The target is a bacterial DUF4258 domain-containing protein: MSKIGVHPRVARRHPEVTPEDVAAAMRGMISYRQRPTGEWLAVGLDGRGRLIELVYQYDEEDDFFFVFHGMTPPSGKTLRELGLER

The starting binder is a nanobody, numbered sequentially along its chain: EVQLVESGGGVVQPGGSLRLSCAASGFSLGNTIMYWYRQAAGIERELIASIYPDGDTDYVDSVKGRFTISRDNSENTMYLQMNSLRAEDTGLYYCAAKIYTITGIYKYWGQGTLVTVSS

Backbone model:
Amino acid sequence: MSKIGVHPRVARRHPEVTPEDVAAAMRGMISYRQRPTGEWLAVGLDGRGRLIELVYQYDEEDDFFFVFHGMTPPSGKTLRELGLER
Amino acid sequence: EVQLVESGGGVVQPGGSLRLSCAASGFSLGNTIMYWYRQAAGIERELIASIYPDGDTDYVDSVKGRFTISRDNSENTMYLQMNSLRAEDTGLYYCAAKIYTITGIYKYWGQGTLVTVSS
Repeated sequence: MSKIGVHPRVARRHPEVTPEDVAAAMRGMISYRQRPTGEWLAVGLDGRGRLIELVYQYDEEDDFFFVFHGMTPPSGKTLRELGLER
Repeated sequence: EVQLVESGGGVVQPGGSLRLSCAASGFSLGNTIMYWYRQAAGIERELIASIYPDGDTDYVDSVKGRFTISRDNSENTMYLQMNSLRAEDTGLYYCAAKIYTITGIYKYWGQGTLVTVSS
């Protein structure tokens, strides 16, 4: 199982999203896309069934994800970017 | 500027102990993966221990149970406690850090500290 690191700013900015929630959403990812600048944007389901918007880096060498942003619910912009809005 | 400076190397008899330090500047080590590598004469640098942001650790089999990686975020310093040292532990010990940013992943190296285990 890949390791997941969570930047402390996530909980500081969005206290309703804990590191455990981020980890669950990373494992329950439903859509993702790498931006041209290199970071990944995703939406995943956490252990409580909430959709979590995520921004992360993936380190293929160490099989390690580091998450810089986690927010619920996802923004409309994020949903459009990932093709999840109808 | 990112810097890693190792210290604590020296000469010790087999069965002895040493504690290495890696002082970091220019970044906070608590949000990085930190590593210890060693290099014996004539062979490639070998990863021996890792510590992750959540405090999880990994070791190669040859050092498990004898070496302990740790960190003190308030001192911005990583440590390697080396117990039950053996002649084959002799080498140059390096710390390294992998720094994750939104735009990239960057790895930095210290200069090394020499550990000699001899009777």

All structures and binding outcomes here are computed predictions, not laboratory measurements.

## Mutant 1

Q: Do Y52W, Y100W and I105N make this binder stickier to the target?

A: No, it is predicted to be less sticky. Both tryptophans keep the tyrosines' packing, but W100 loses the hydrogen bond to target D59, which N105 now only grazes. Binder I102 also leaves target F68, and a new backbone hydrogen bond between binder T103 and target Q57 apparently cannot compensate. The starting sequence remains the working design.

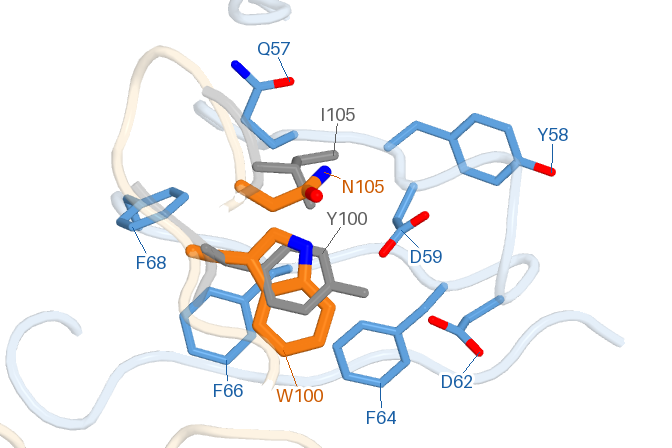
Y100W and I105N, with old side chains gray and new ones orange, near target D59, F64 and F66 in blue. Only one of the repeated predictions is pictured each time, with dashes for its possible hydrogen bonds; only those that persist from model to model count as bonds in the text.

## Mutant 2

Q: If we introduce Y35F and I105L, should we expect the binder to improve?

A: No, expect a steep decline. Lacking tyrosine's hydroxyl, F35 rests against target D62 without hydrogen bonding to it, while L105 touches target D59 as isoleucine does. The lost bond or leucine's different branching could be responsible.

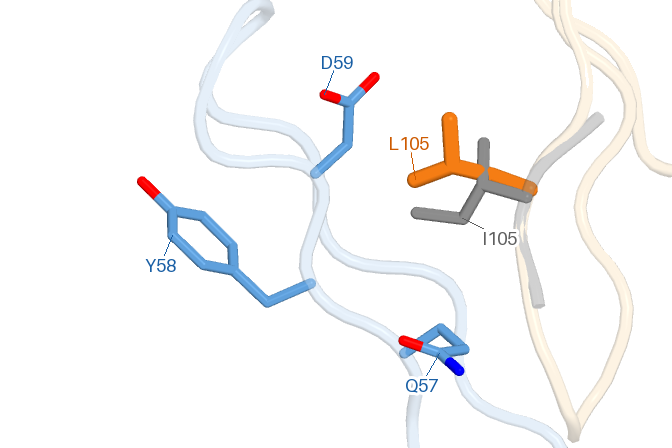
I105L beside target Q57, Y58 and D59.

## Mutant 3

Q: With P53V, T101V and I105T, does the binder still hold onto the target as well as before?

A: No, it is predicted to hold on less well. V53 trades target F64 for F66, and the smaller, more polar T105 loses target D59. Position 101 stays at the fringe, so the other two mutations are likelier causes.

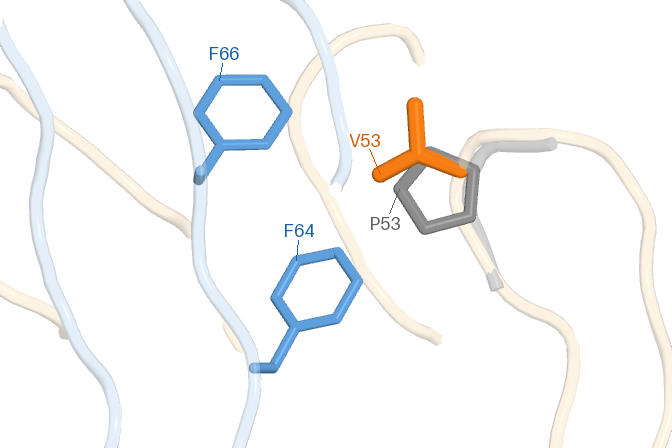
P53V beside target F64 and F66.

## Mutant 4

Q: Briefly, what do G30S, P53F and I99Y do to binding?

A: They are predicted to impair it. Positions 30 and 99 make no lasting contact before or after. F53 keeps target F64 and also reaches G5, V6 and F66, so lost contact does not explain the decline. Proline's rigidity may help shape the binder's CDR2 loop.

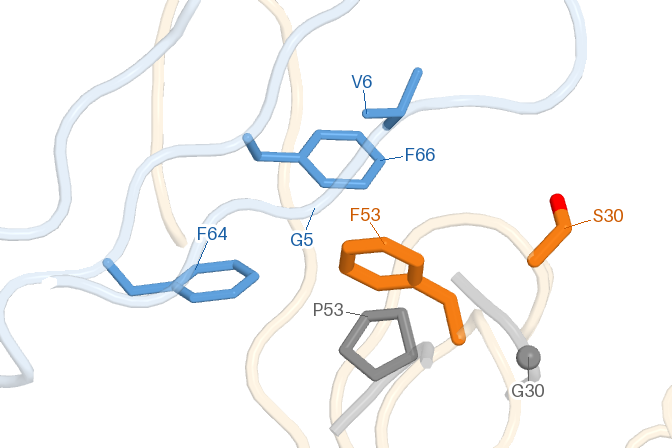
P53F and G30S, with target G5, V6, F64 and F66.

## Mutant 5

Q: What is the net effect of Y100S, T101V and I102K on binding?

A: A large predicted loss, with no reliable placement on the target. Serine is too small to replace Y100's ring against target D59, F64 and F66. Lysine puts a charge where I102 meets target E39 and F68, while position 101 has little contact to lose. Giving up two largely nonpolar side chains plausibly undoes the fit.

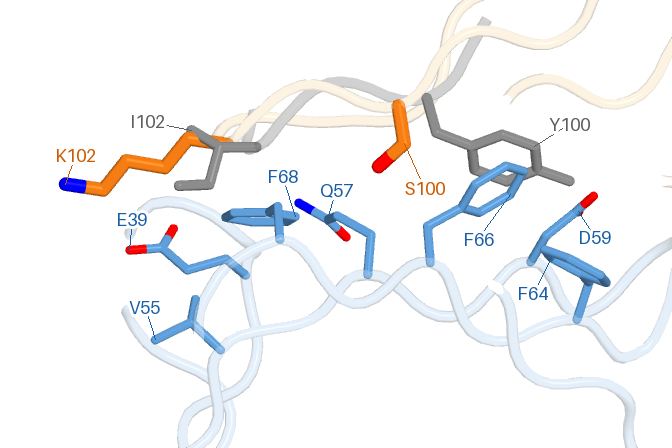
I102K and Y100S, with target E39, D59, F64, F66 and F68.

## Mutant 6

Q: Do D58E, Y100N and T103S make the binder stickier?

A: No, it is predicted to be far less sticky, and its position becomes uncertain. In the working design, D58 only brushes target K3, and T103 skims target T37 and Q57. Y100 is much more involved, making the loss of its ring the leading suspect.

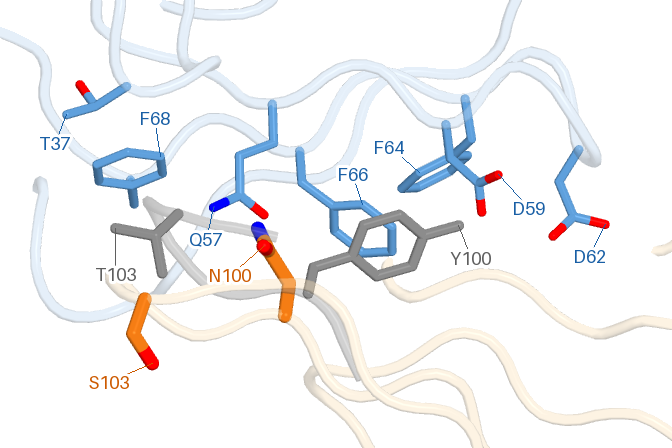
Y100N and T103S, with target T37, Q57, D59, F64 and F66.

## Mutant 7

Q: Should we expect K98R and I105M to improve the binder?

A: No, expect a sharp decline. R98 keeps lysine's salt bridges to target D59, E61 and D62, and M105 extends its reach from target D59 to Q57 and Y58. These contacts do not explain the loss, though both longer side chains may fit awkwardly.

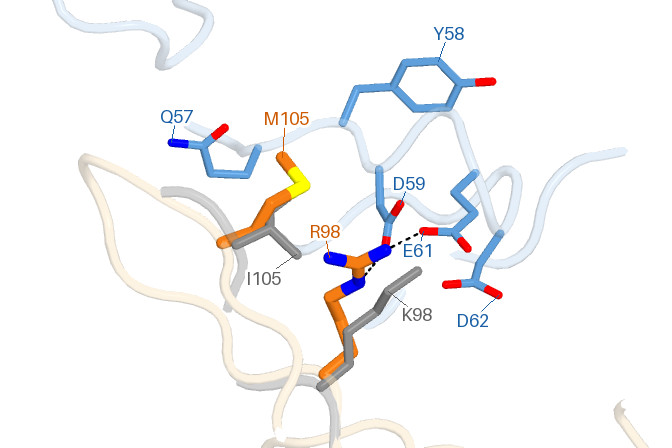
K98R and I105M beside target Q57, Y58, D59, E61 and D62.

## Mutant 8

Q: Does the mutant with I33M and Y100N hold on as well as the working design?

A: No, its predicted hold is far weaker, and no convincing complex emerges. Binder I33 and Y100 both normally lean on target F64. Methionine may contribute, but the recurring feature of such collapses so far is a small polar residue at 100.

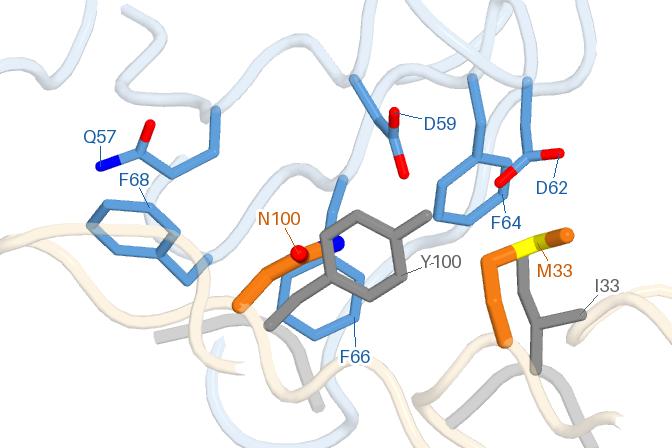
Y100N and I33M, with target D59, D62, F64 and F66.

## Mutant 9

Q: Briefly, how do Y100N and G104V affect binding?

A: They severely impair predicted binding, again leaving the binder's placement unresolved. G104 hardly meets target Q57, although valine could restrict the loop. The more consistent explanation is that asparagine cannot cover target F64 and F66 as tyrosine does.

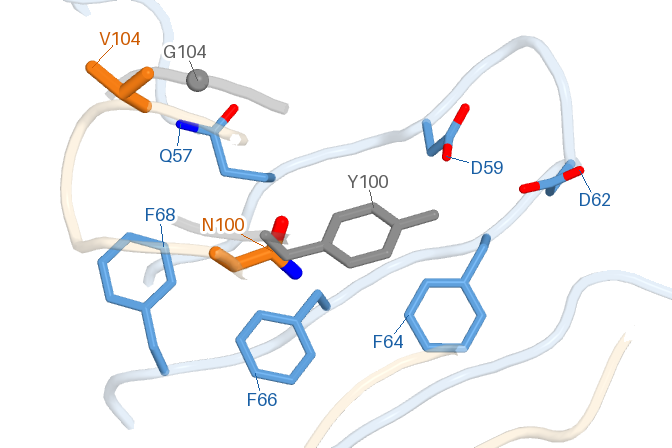
Y100N and G104V, with target Q57, D59, F64 and F66.

## Mutant 10

Q: What is the net effect of giving the working design Y52W and D56Q?

A: Essentially none is predicted. W52 lies against target K3 and F64, as tyrosine does. Q56 replaces a salt bridge to target K3 with a hydrogen bond and packing, suggesting that a neutral polar partner can serve this lysine. Neither mutation is kept.

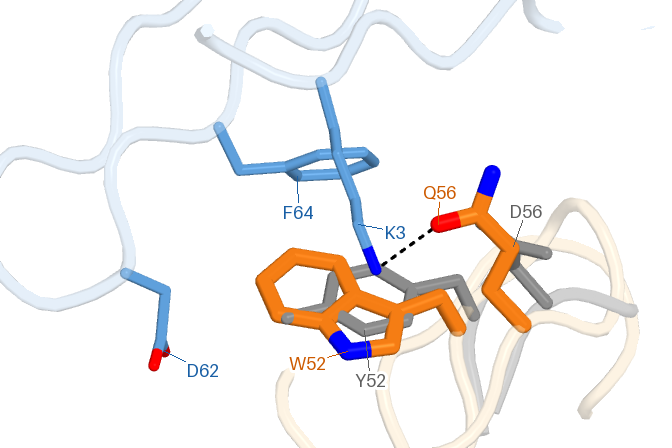
Y52W and D56Q beside target K3, D62 and F64.

## Mutant 11

Q: Do N31D, Y52F and I99D make the binder stickier?

A: No, it is predicted to be about equally sticky. Position 31 remains marginal, 99 stays out of contact, and F52 keeps target K3 and F64 without needing a hydroxyl. Binder D54 gains a salt bridge to target K3 amid other packing shifts, with no overall benefit. The working design is unchanged.

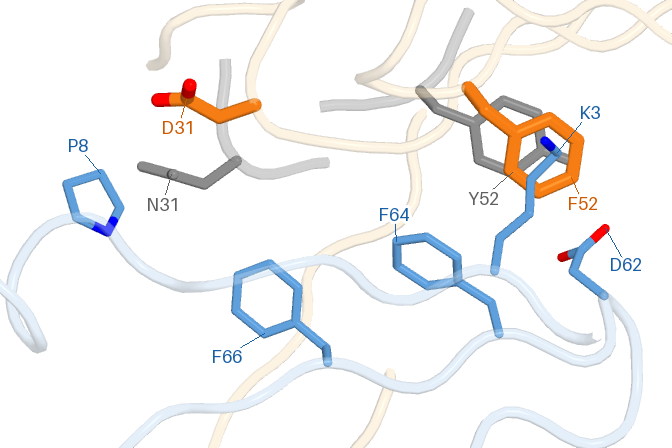
Y52F and N31D, with target K3, P8, F64 and F66.

## Mutant 12

Q: If we introduce N31Y and Y52W, should we expect improvement?

A: Yes, improvement is expected, and this becomes the working design. Where asparagine only grazes target P8 and F66, Y31 settles against their nonpolar rings. W52 keeps target K3 and F64, and that lysine gains a salt bridge from binder D54 and packing from binder D56. Earlier mutants with Y52W show no gain, which points toward Y31 without isolating it.

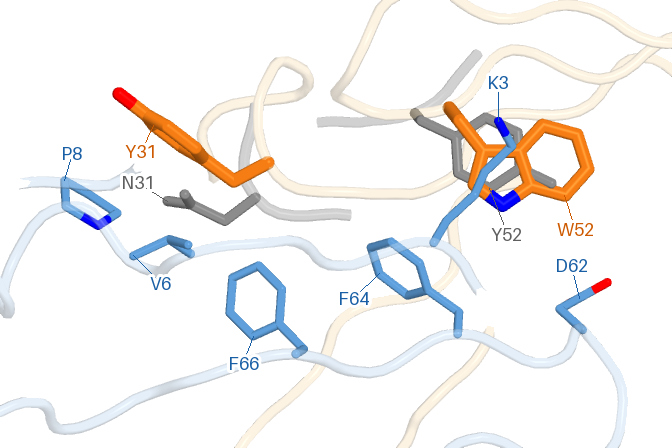
Y52W and N31Y, with target K3, P8, F64 and F66.

## Mutant 13

Q: With I33M, Y35L and D56T, does the binder hold on as well as before?

A: Yes, about as well in the prediction, though the mutations are not kept. M33 retains target D62 but loses F64, and L35 gives up the hydrogen bond to target D62. T56 hydrogen bonds to target K3, which loses its salt bridges, while binder P53 gains target F66. Those lost interactions seem dispensable in this combination.

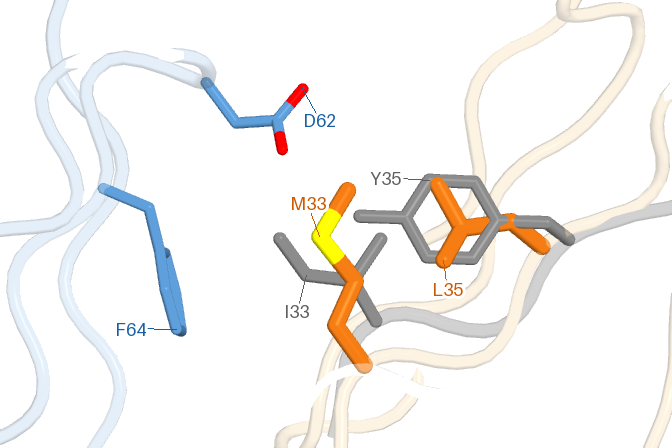
I33M and Y35L beside target D62 and F64.

## Mutant 14

Q: Briefly, what do Y31L, T32S and W52F do to binding?

A: They are predicted to improve it, and all three join the working design. L31 keeps target P8 and F66 and adds H7, F52 still meets target K3 and F64, and position 32 stays off the interface. More compact hydrophobic side chains may fit better here, but the credit cannot be divided.

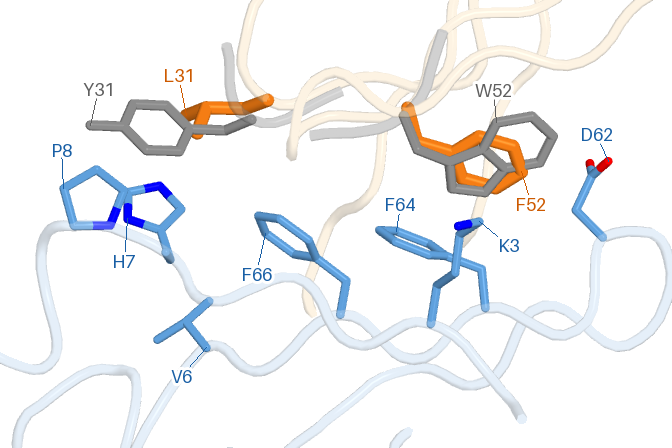
Y31L and W52F, with target K3, H7, P8, F64 and F66.

## Mutant 15

Q: What is the net effect of L31N, I33L and P53Y?

A: A large net loss in predicted binding. Polar N31 loses target H7 and only skims P8 and F66, while L33 keeps target D62 and F64. Y53 adds target G5, V6 and F66, including a hydrogen bond to the V6 backbone. Weaker packing at 31 or the loss of proline may outweigh those additions.

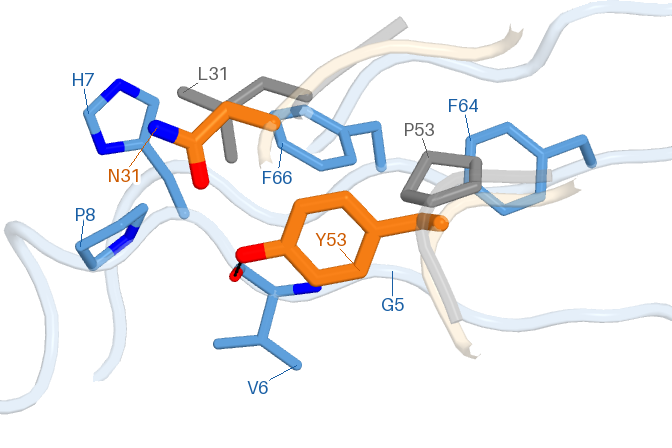
P53Y and L31N, with target G5, V6, P8, F64 and F66.

## Mutant 16

Q: Do Y35S and I102R make the binder stickier?

A: No, it is modelled as less sticky. S35 loses the hydrogen bond to target D62. R102 keeps target F68 and the backbone hydrogen bond with target Q57, but loses E39 and brings a positive charge near target R9. Since mutant 13 tolerates losing the bond at 35, repulsion is a plausible cause.

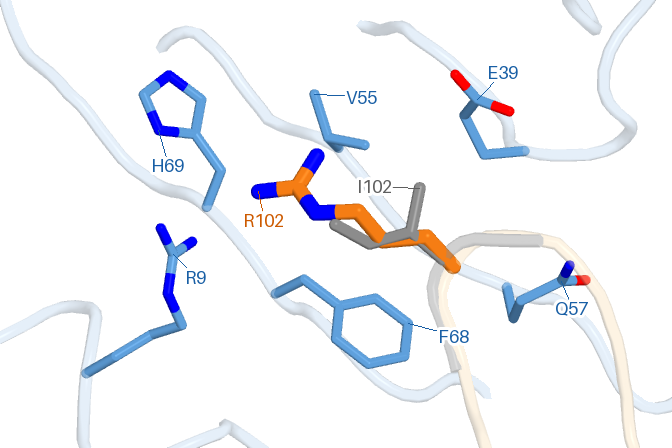
I102R near target R9, E39, Q57 and F68.

## Mutant 17

Q: Should we expect L31Y, F52T and D54R to improve the binder?

A: No, expect a decline. Y31 keeps target P8 and F66 but not H7, and the small T52 scarcely reaches target K3 and F64. Position 54 shifts from brushing target K3 to brushing I4, and binder D56 loses its salt bridge. Removing a ring and reversing a charge probably leave target K3 poorly accommodated.

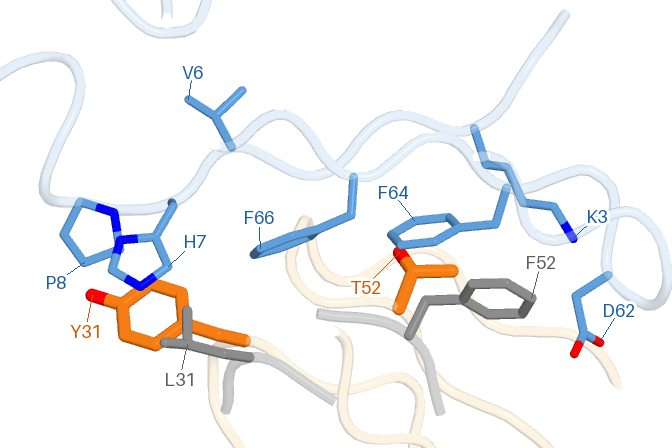
L31Y and F52T, with target K3, H7, P8, F64 and F66.

## Mutant 18

Q: Does the mutant with S28T and D58N still hold on as well as before?

A: Yes, it is predicted to hold on even better, and it becomes the working design. Neither position has a lasting target contact before or after, and binder L31 even loses target H7. The contacts do not explain this gain.

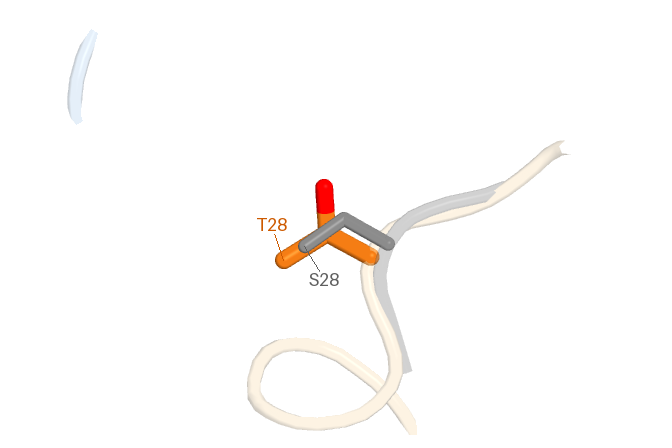
S28T, with no target residue near enough to draw.

## Mutant 19

Q: Briefly, how do D56W and K98R affect binding?

A: They greatly impair predicted binding, leaving no dependable bound arrangement. Bulky, neutral tryptophan replaces a salt bridge partner of target K3, and arginine replaces the lysine facing target D59, E61 and D62. Both mutants with K98R fare very poorly, but crowding at 56 could also contribute.

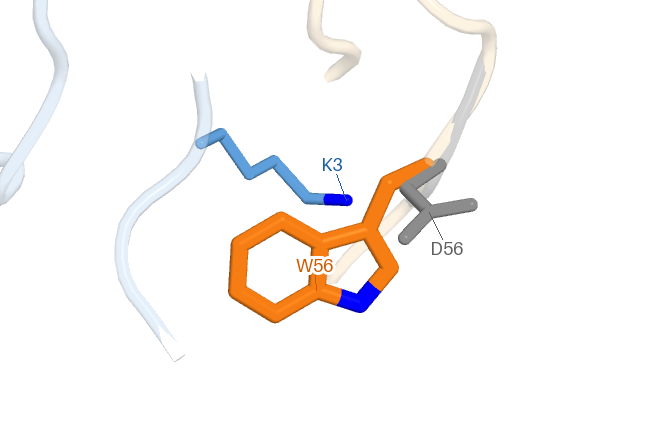
D56W beside target K3, with the mutant laid onto the earlier design's pose.

## The resulting design

The best design overall is mutant 18, which is predicted to bind far better than the start and differs from it by S28T, N31L, T32S, Y52F and D58N.

Its sequence is: EVQLVESGGGVVQPGGSLRLSCAASGFTLGLSIMYWYRQAAGIERELIASIFPDGDTNYVDSVKGRFTISRDNSENTMYLQMNSLRAEDTGLYYCAAKIYTITGIYKYWGQGTLVTVSS

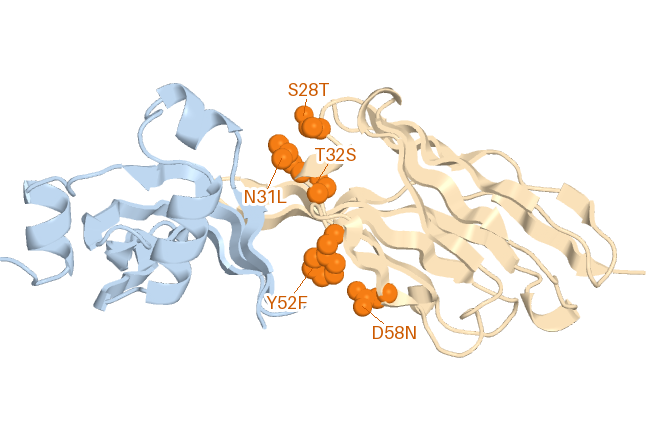
The whole final complex, with the target pale blue, the binder pale orange and side chains that differ from the start as orange spheres.

## What this target wants

Because every mutant combines mutations, preferences at single positions are inferences. In the binder's CDR3, the predictions favor Y100, whose ring covers target F64 and F66 and which hydrogen bonds to target D59. They also favor K98 against the target's acidic D59, E61 and D62, I102 against target E39 and F68, and I105 beside target Q57 and D59.

Elsewhere, they favor a hydrophobic residue such as leucine at 31 for target P8 and F66, an aromatic ring at 52 for target K3 and F64, and proline at 53. Binder D54 and D56 pair with target K3, although glutamine or threonine at 56 seems tolerable. Binder I33 and Y35 meet target D62 and allow some variation.

The predictions argue most strongly against small polar residues at 100. They also disfavor arginine at 98, positive charge at 54 or 102, tryptophan at 56, and replacing P53 or I105, even with a larger side chain that touches more of the target.